Interviewer: The target is an antibiotic biosynthesis monooxygenase from Hyphomicrobiales.

Target sequence: MTEALEIVTFRLKPGKTAGFAAAFAAANEPVSDWLRRQPGFLSRHLAERGNSWIDVVRWQSREDAQAAAEKIMAEIGDYAAFQAIDPESIDMSHALVIASA

Starting minibinder: SLEELRRQARRMVRKVREFLEAVRRAGGDEEALREVKRAFRRVLEEEAKRVDPDLADVYEFFADIVDQVKSYEDAREYARQLVRAIDRVIRGRE

A model of the two together, with the target as the first chain:
Amino acid sequence: MTEALEIVTFRLKPGKTAGFAAAFAAANEPVSDWLRRQPGFLSRHLAERGNSWIDVVRWQSREDAQAAAEKIMAEIGDYAAFQAIDPESIDMSHALVIASA
Amino acid sequence: SLEELRRQARRMVRKVREFLEAVRRAGGDEEALREVKRAFRRVLEEEAKRVDPDLADVYEFFADIVDQVKSYEDAREYARQLVRAIDRVIRGRE
Repeated sequence: MTEALEIVTFRLKPGKTAGFAAAFAAANEPVSDWLRRQPGFLSRHLAERGNSWIDVVRWQSREDAQAAAEKIMAEIGDYAAFQAIDPESIDMSHALVIASA
Repeated sequence: SLEELRRQARRMVRKVREFLEAVRRAGGDEEALREVKRAFRRVLEEEAKRVDPDLADVYEFFADIVDQVKSYEDAREYARQLVRAIDRVIRGRE
């Protein structure tokens, strides 16, 4: 199987300070817990990037990433972390892993 | 100052513990739970007016979502996230 990256970029709704980012990071802990339970989950990195955020999840296969994506909103879409995101800013893509170190 | 930030944080942590106990006492009584959540929402909103701006943002975030708490187990997770957010603010200043 070829590993896949799920790459999501987004902006938060207008949050002005480090305090909002701190709340967002804490609210993401249950999201990470849910992801860890999904078949094929390998790792997650949620990072700030300029005025936006990048969430990179590595999966054992593209199929595993797609299976989780199909059910995530139904199972945890009401988690606090999702309330903070500007829905118009969300971009999701997938990439196959060619090499790792 | 960092000392003042820590005092503000400790004050909120005490209020969080009171919230958890109140939710536990409410048990399965939905009306009691609603009243506890409304009271804690007000606590967060009032504290946000008089603390460091970074803590205020945290408190406003959690005030906005307190209505999602439906059970004591939810309240424990909510409280854990709130305390973790407070800790992140403090650690960012150290």

Designer: All structures and outcomes here are computed predictions, judged at the binding interface rather than measured.

Interviewer: What happens to affinity when A85R is introduced into the binder?

Designer: Predicted affinity falls sharply. Binder Ala85, on helix 4, rests against target Ala23. Arginine probably cannot fit there, and no reliable complex emerges.

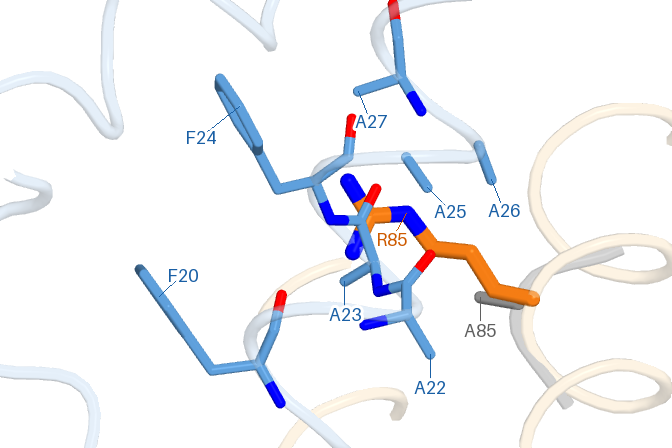
A85R overlaid on the earlier pose, with the old side chain gray, the new one orange, and target residues including Ala22, Ala23 and Ala26 blue. Only one of the repeated predictions is pictured each time, with dashes for its possible hydrogen bonds; the text follows the consensus of the predictions, so the two can differ.

Interviewer: Does D54A/F62W/E77A reduce affinity?

Designer: Yes, the predicted reduction is large. Binder Asp54 hydrogen-bonds to target Thr17, while binder Phe62 and Glu77 touch target Ala23 and Pro30 respectively. The candidate has no convincing placement, and no single swap can be blamed.

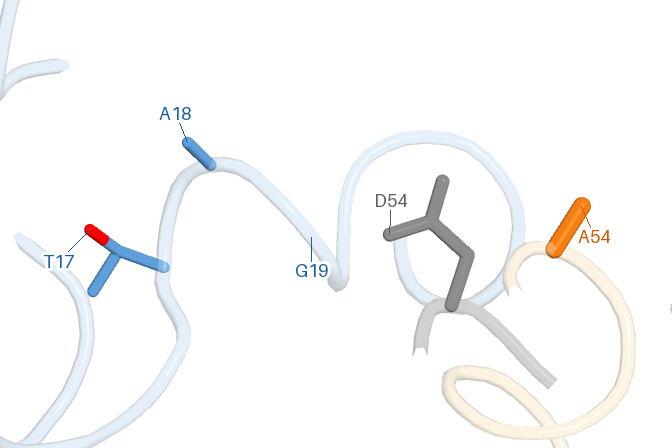
D54A beside target Thr17, Ala18 and Gly19.

Interviewer: Is D57Y/R88V/V89W an upgrade?

Designer: No, a major predicted downgrade, with an uncertain pose. Binder Asp57 hydrogen-bonds to target Thr17, and binder Arg88 forms a salt bridge with target Glu29. Replacing them may cost those interactions, while tryptophan may crowd target Gly19 and Ala22.

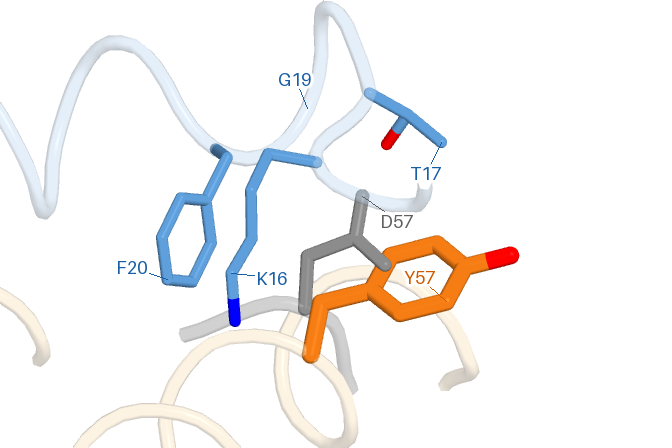
D57Y near target Thr17, Gly19 and Phe20.

Interviewer: Does E77R lose or gain affinity against the incumbent?

Designer: It gains a great deal in the prediction and becomes the incumbent. The contacts don't explain why: binder Glu77, on helix 4, touches target Pro30, whereas Arg77 has no stable partner, and binder Gln81 and Ala85 lose some packing. Positive charge may simply suit the neighborhood of target Glu29 and Asp33.

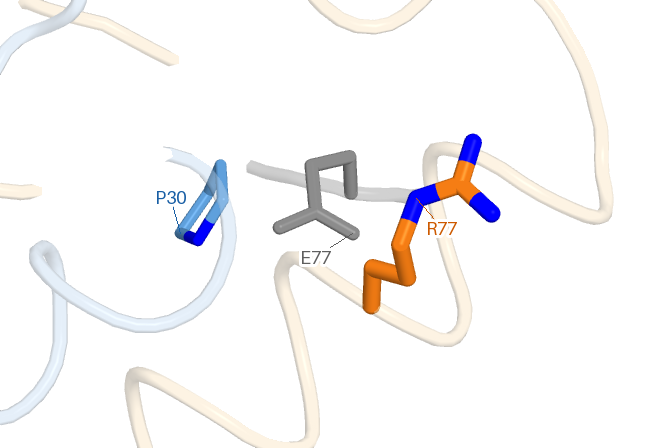
E77R with target Pro30.

Interviewer: With E77R carried forward, is D57E/Q68R/R76E harmful or helpful?

Designer: Very harmful, as modelled. Binder Glu57 still hydrogen-bonds to target Thr17, but loses the bond to its backbone and the packing against target Gly19. Binder Arg68 reaches target Pro30, position 76 stays out of contact, and binder Arg80 loses its salt bridge to target Glu29.

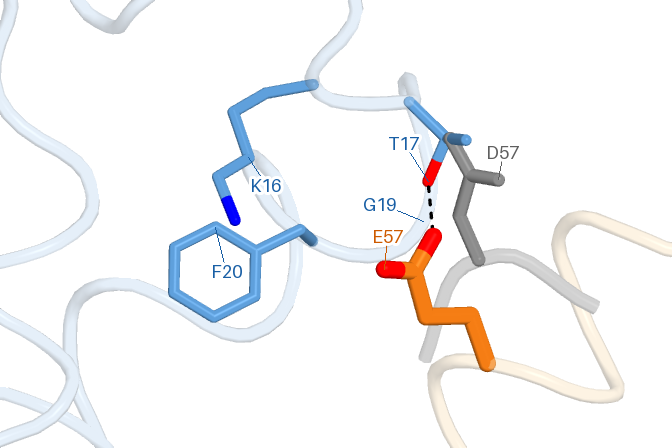
D57E beside target Thr17, Gly19 and Phe20.

Interviewer: What happens to affinity with D57W/F61R/Q81R?

Designer: Computed affinity plunges, and the binder finds no dependable position. Binder Phe61, on helix 3, nestles among target Phe20, Ala23, Ala27 and Ala80. Burying a charge there is probably costly, though the other swaps may contribute.

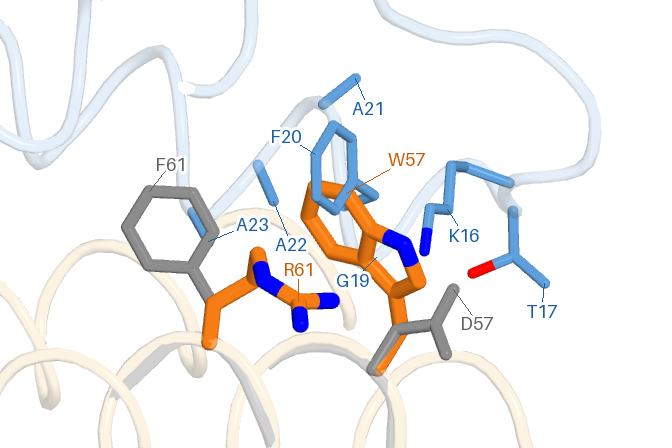
D57W and F61R overlaid on the earlier pose, near target Thr17, Phe20 and Ala23.

Interviewer: Does F61H/R80M/R88Q reduce affinity?

Designer: Yes, severely in the prediction, leaving no trustworthy pose. Histidine brings polarity to that same nonpolar patch, methionine cannot form a salt bridge with target Glu29, and glutamine shortens the side chain lying on target Ala22 and Ala25.

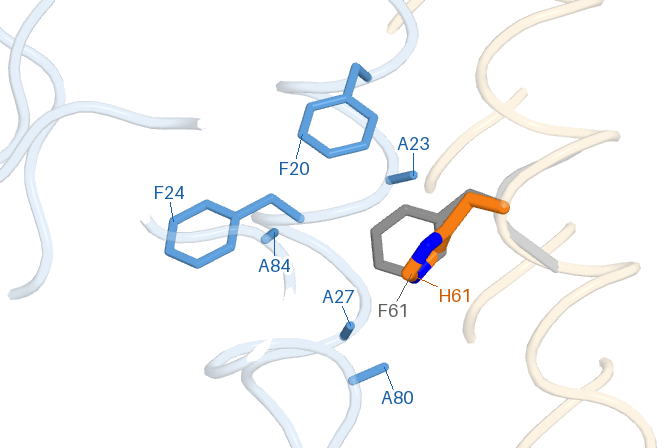
F61H overlaid on the earlier pose, among target Phe20, Ala23, Ala27 and Ala80.

Interviewer: Is I65V an upgrade?

Designer: No, a predicted downgrade. Binder Ile65, on helix 3, touches target Ala80. Valine keeps that contact and adds target Gln83. Elsewhere, binder Arg88 regains its salt bridge, among other gains, while binder Asp54 loses its packing against target Ala18. These contacts don't readily explain the decline.

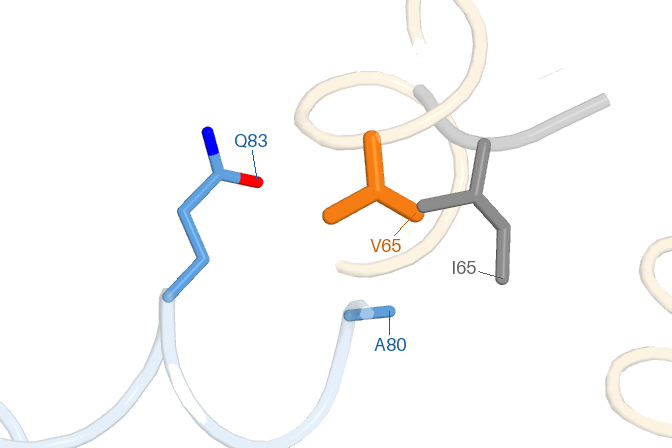
I65V beside target Ala80 and Gln83.

Interviewer: Does D54Y/V58T/F61Y lose or gain affinity?

Designer: It is predicted to lose heavily, with no clear binding mode. In the incumbent, Asp54 hydrogen-bonds to target Thr17 and the backbone of Ala18 and Gly19, while binder Val58 covers that glycine. The swaps may disturb this close fit and bury hydroxyl groups.

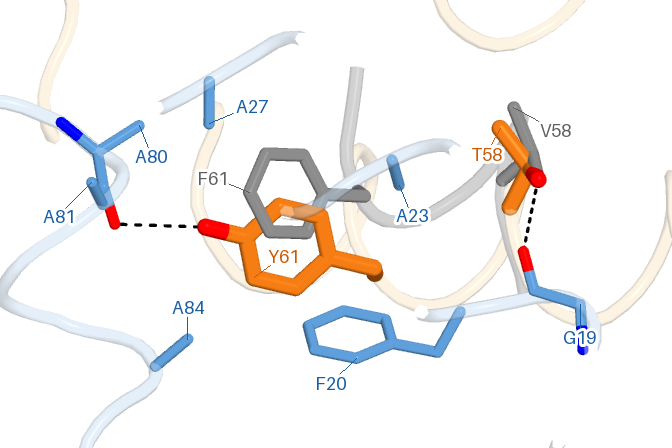
F61Y and V58T near target Gly19, Phe20, Ala23 and Ala80.

Interviewer: Is P53L/F61W/R80K harmful or helpful?

Designer: Strongly harmful in the model, and the new contacts are uncertain. Binder Pro53 only grazes target Thr17, and lysine preserves the charge facing target Glu29. The enlarged ring at binder position 61 is therefore a plausible culprit, but it isn't isolated.

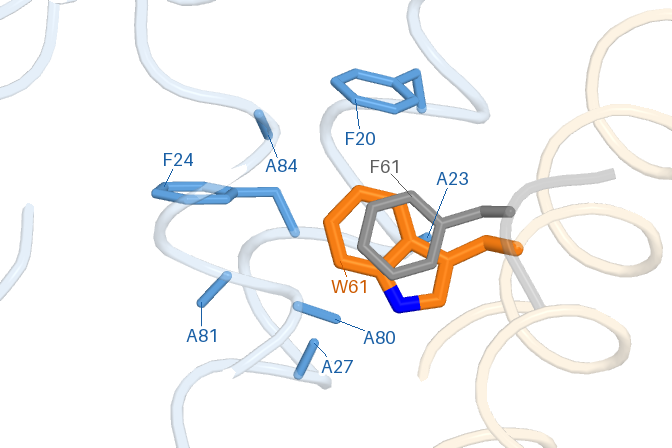
F61W among target Phe20, Ala23, Ala27 and Ala80.

Interviewer: What happens to affinity with F61Y alone?

Designer: Expected affinity falls steeply. Merely adding a hydroxyl to binder Phe61 leaves no credible complex. The nonpolar patch around target Phe20 and Ala80 probably offers it neither room nor a hydrogen-bond partner.

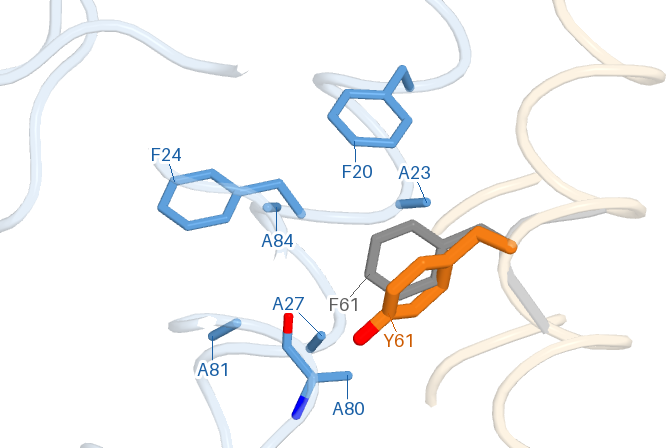
F61Y overlaid on the earlier pose, facing target Phe20, Ala23, Ala27 and Ala80.

Interviewer: Does F61W/F62Y/I65L reduce affinity?

Designer: Yes, modelled affinity drops greatly, and the pose is unresolved. Binder Phe61, Phe62 and Ile65 form a hydrophobic face against target Ala23 and Ala80. The replacements remain largely hydrophobic, suggesting that shape matters too.

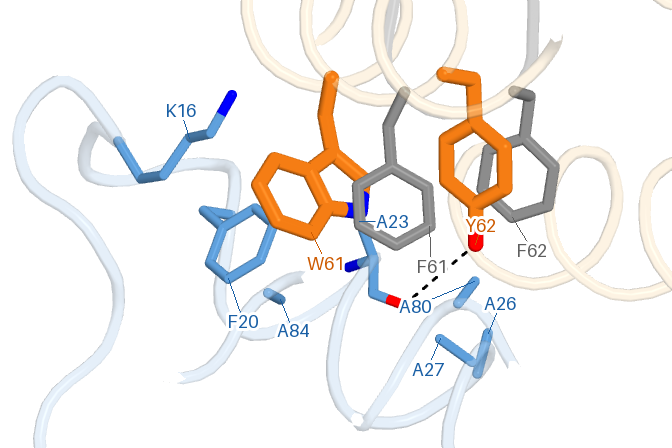
F61W and F62Y near target Phe20, Ala23, Ala26 and Ala80.

Interviewer: Is D57Y/R80H/Q81Y an upgrade?

Designer: No, a large computed downgrade, without a reliable placement. Tyrosines may be too bulky beside target Thr17 and against target Ala26 and Pro30. Histidine, short and mostly neutral, is unlikely to preserve the salt bridge to target Glu29.

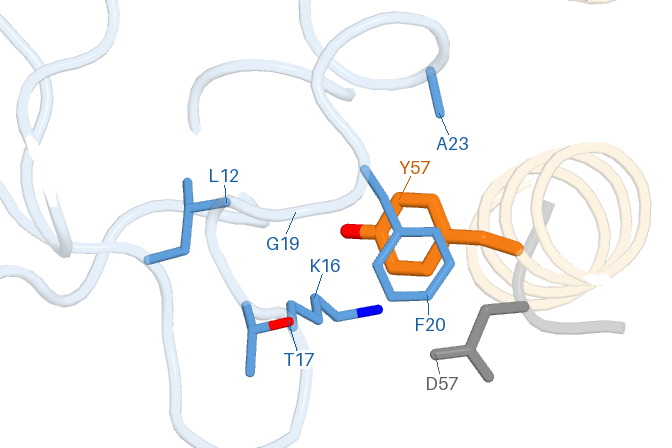
D57Y beside target Lys16, Thr17, Gly19 and Phe20.

Interviewer: Does Q81A lose or gain affinity?

Designer: It loses a lot of predicted affinity. Binder Gln81, on helix 4, spans target Ala26 and Pro30, while alanine reaches only Ala26. New contacts from binder Gln68 to target Ala80 apparently don't compensate, so reach at binder position 81 seems valuable.

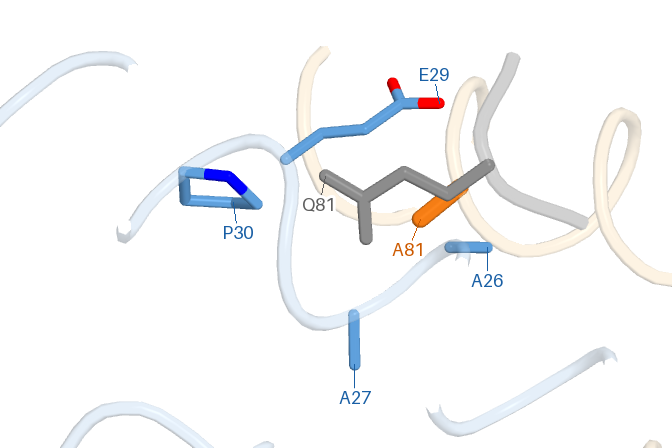
Q81A facing target Ala26, Ala27, Glu29 and Pro30.

Interviewer: Is F61Y/R84E/A85I harmful or helpful?

Designer: Very harmful by prediction, with no settled pose. F61Y is already damaging alone. In addition, reversing the charge of binder Arg84 may repel its partner, target Glu29, and isoleucine may crowd the target alanines near binder Ala85.

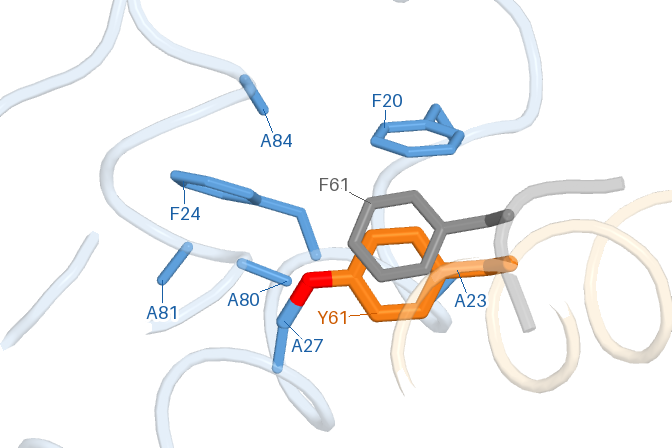
F61Y surrounded by target Phe20, Ala23, Ala27 and Ala80.

Interviewer: What happens to affinity with D57T/Q68Y/V89M?

Designer: Predicted affinity falls a long way, and the docking is uncertain. Threonine may not reproduce binder Asp57's hydrogen bonds to target Thr17. Binder Gln68 and Val89 only brush the target, so what their larger replacements do is unclear.

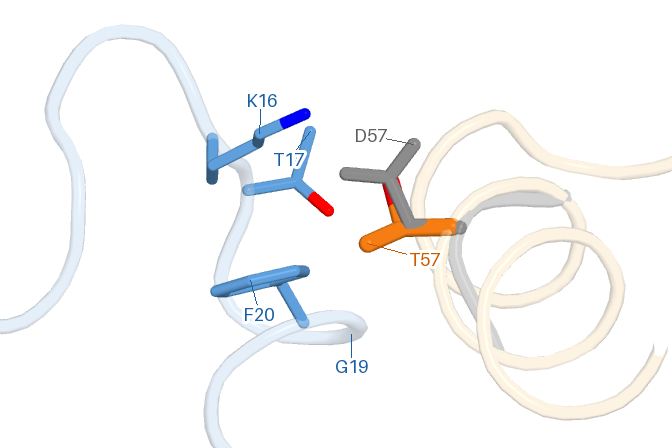
D57T overlaid on the earlier pose, beside target Thr17, Gly19 and Phe20.

Interviewer: Does D57E/Q81M/R88Y reduce affinity?

Designer: No, it raises predicted affinity, and this candidate becomes the incumbent. Binder Glu57 keeps the hydrogen bonds to target Thr17, bonds to the backbone of target Phe20 and touches target Lys16. Binder Met81 extends its packing to target Ala27, and binder Tyr88 covers target Ala26 as well as Ala22 and Ala25. Methionine and an aromatic ring plausibly suit this alanine-rich helix, but the credit belongs to the set.

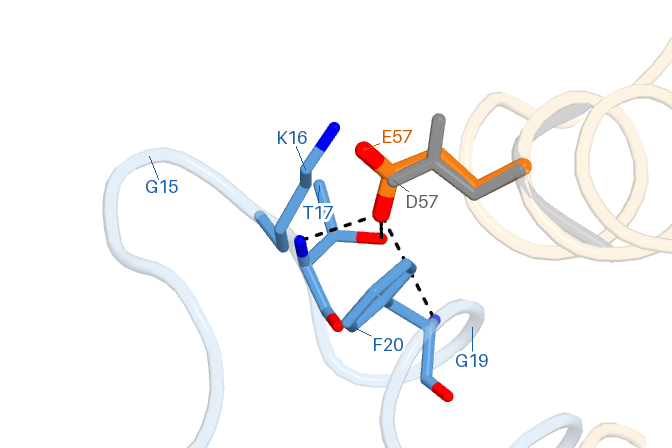
D57E with target Lys16, Thr17, Gly19 and Phe20.

Interviewer: Is F61L an upgrade on that incumbent?

Designer: No, a severe predicted downgrade, with no convincing complex. Leucine is hydrophobic, but probably cannot fill the space among target Phe20, Ala23, Ala27 and Ala80 as a flat phenyl ring does.

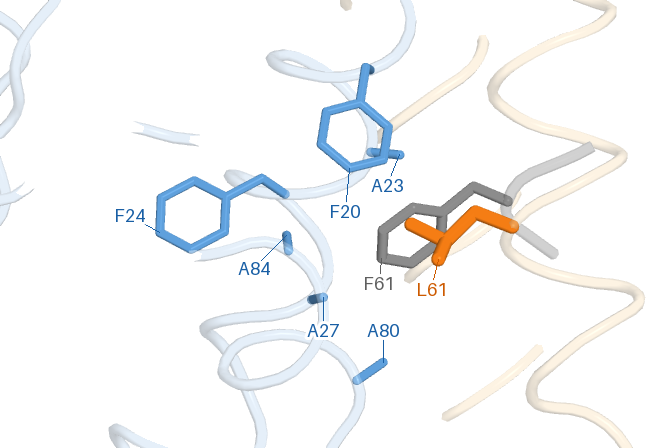
F61L among target Phe20, Ala23, Ala27 and Ala80.

Interviewer: Which design is best overall?

Designer: The one carrying D57E/E77R/Q81M/R88Y, which is predicted to be far better than the start and has a confidently modelled interface.

Final sequence: SLEELRRQARRMVRKVREFLEAVRRAGGDEEALREVKRAFRRVLEEEAKRVDPDLAEVYEFFADIVDQVKSYEDARRYARMLVRAIDYVIRGRE

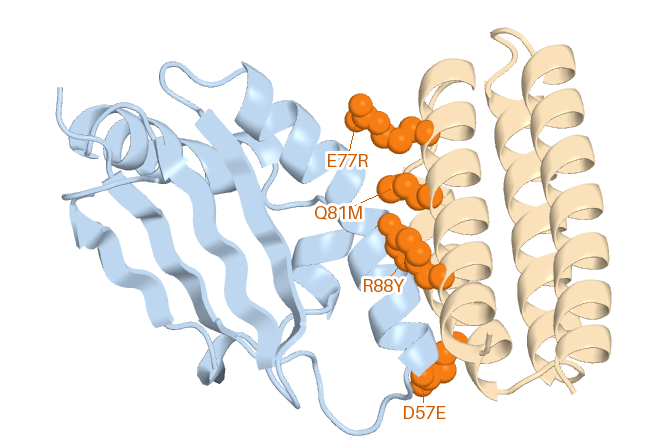
The final complex, with the target pale blue, the binder pale orange, and side chains that differ from the start as orange spheres.

Interviewer: What does this target want from a binder?

Designer: The predictions favor phenylalanine at binder position 61, against target Phe20 and nearby alanines. Every candidate replacing it fares far worse, including tyrosine or leucine alone. Binder Val58, Phe62 and Ile65 complete that hydrophobic face, while binder Asp54 and a carboxylate at 57 hydrogen-bond around target Thr17. Glutamate at 57 appears in both a winner and a loser, so its own worth is unsettled.

On binder helix 4, they favor a long side chain at 81, with Met81 and Tyr88 together covering target alanines. They also favor positive charge near the target's acids: in the final model, binder Arg77 and Arg80 form salt bridges with target Asp33 and Glu29 respectively. They argue against putting bulky arginine at binder position 85, trimming 65 or 81, or altering the ring at 61.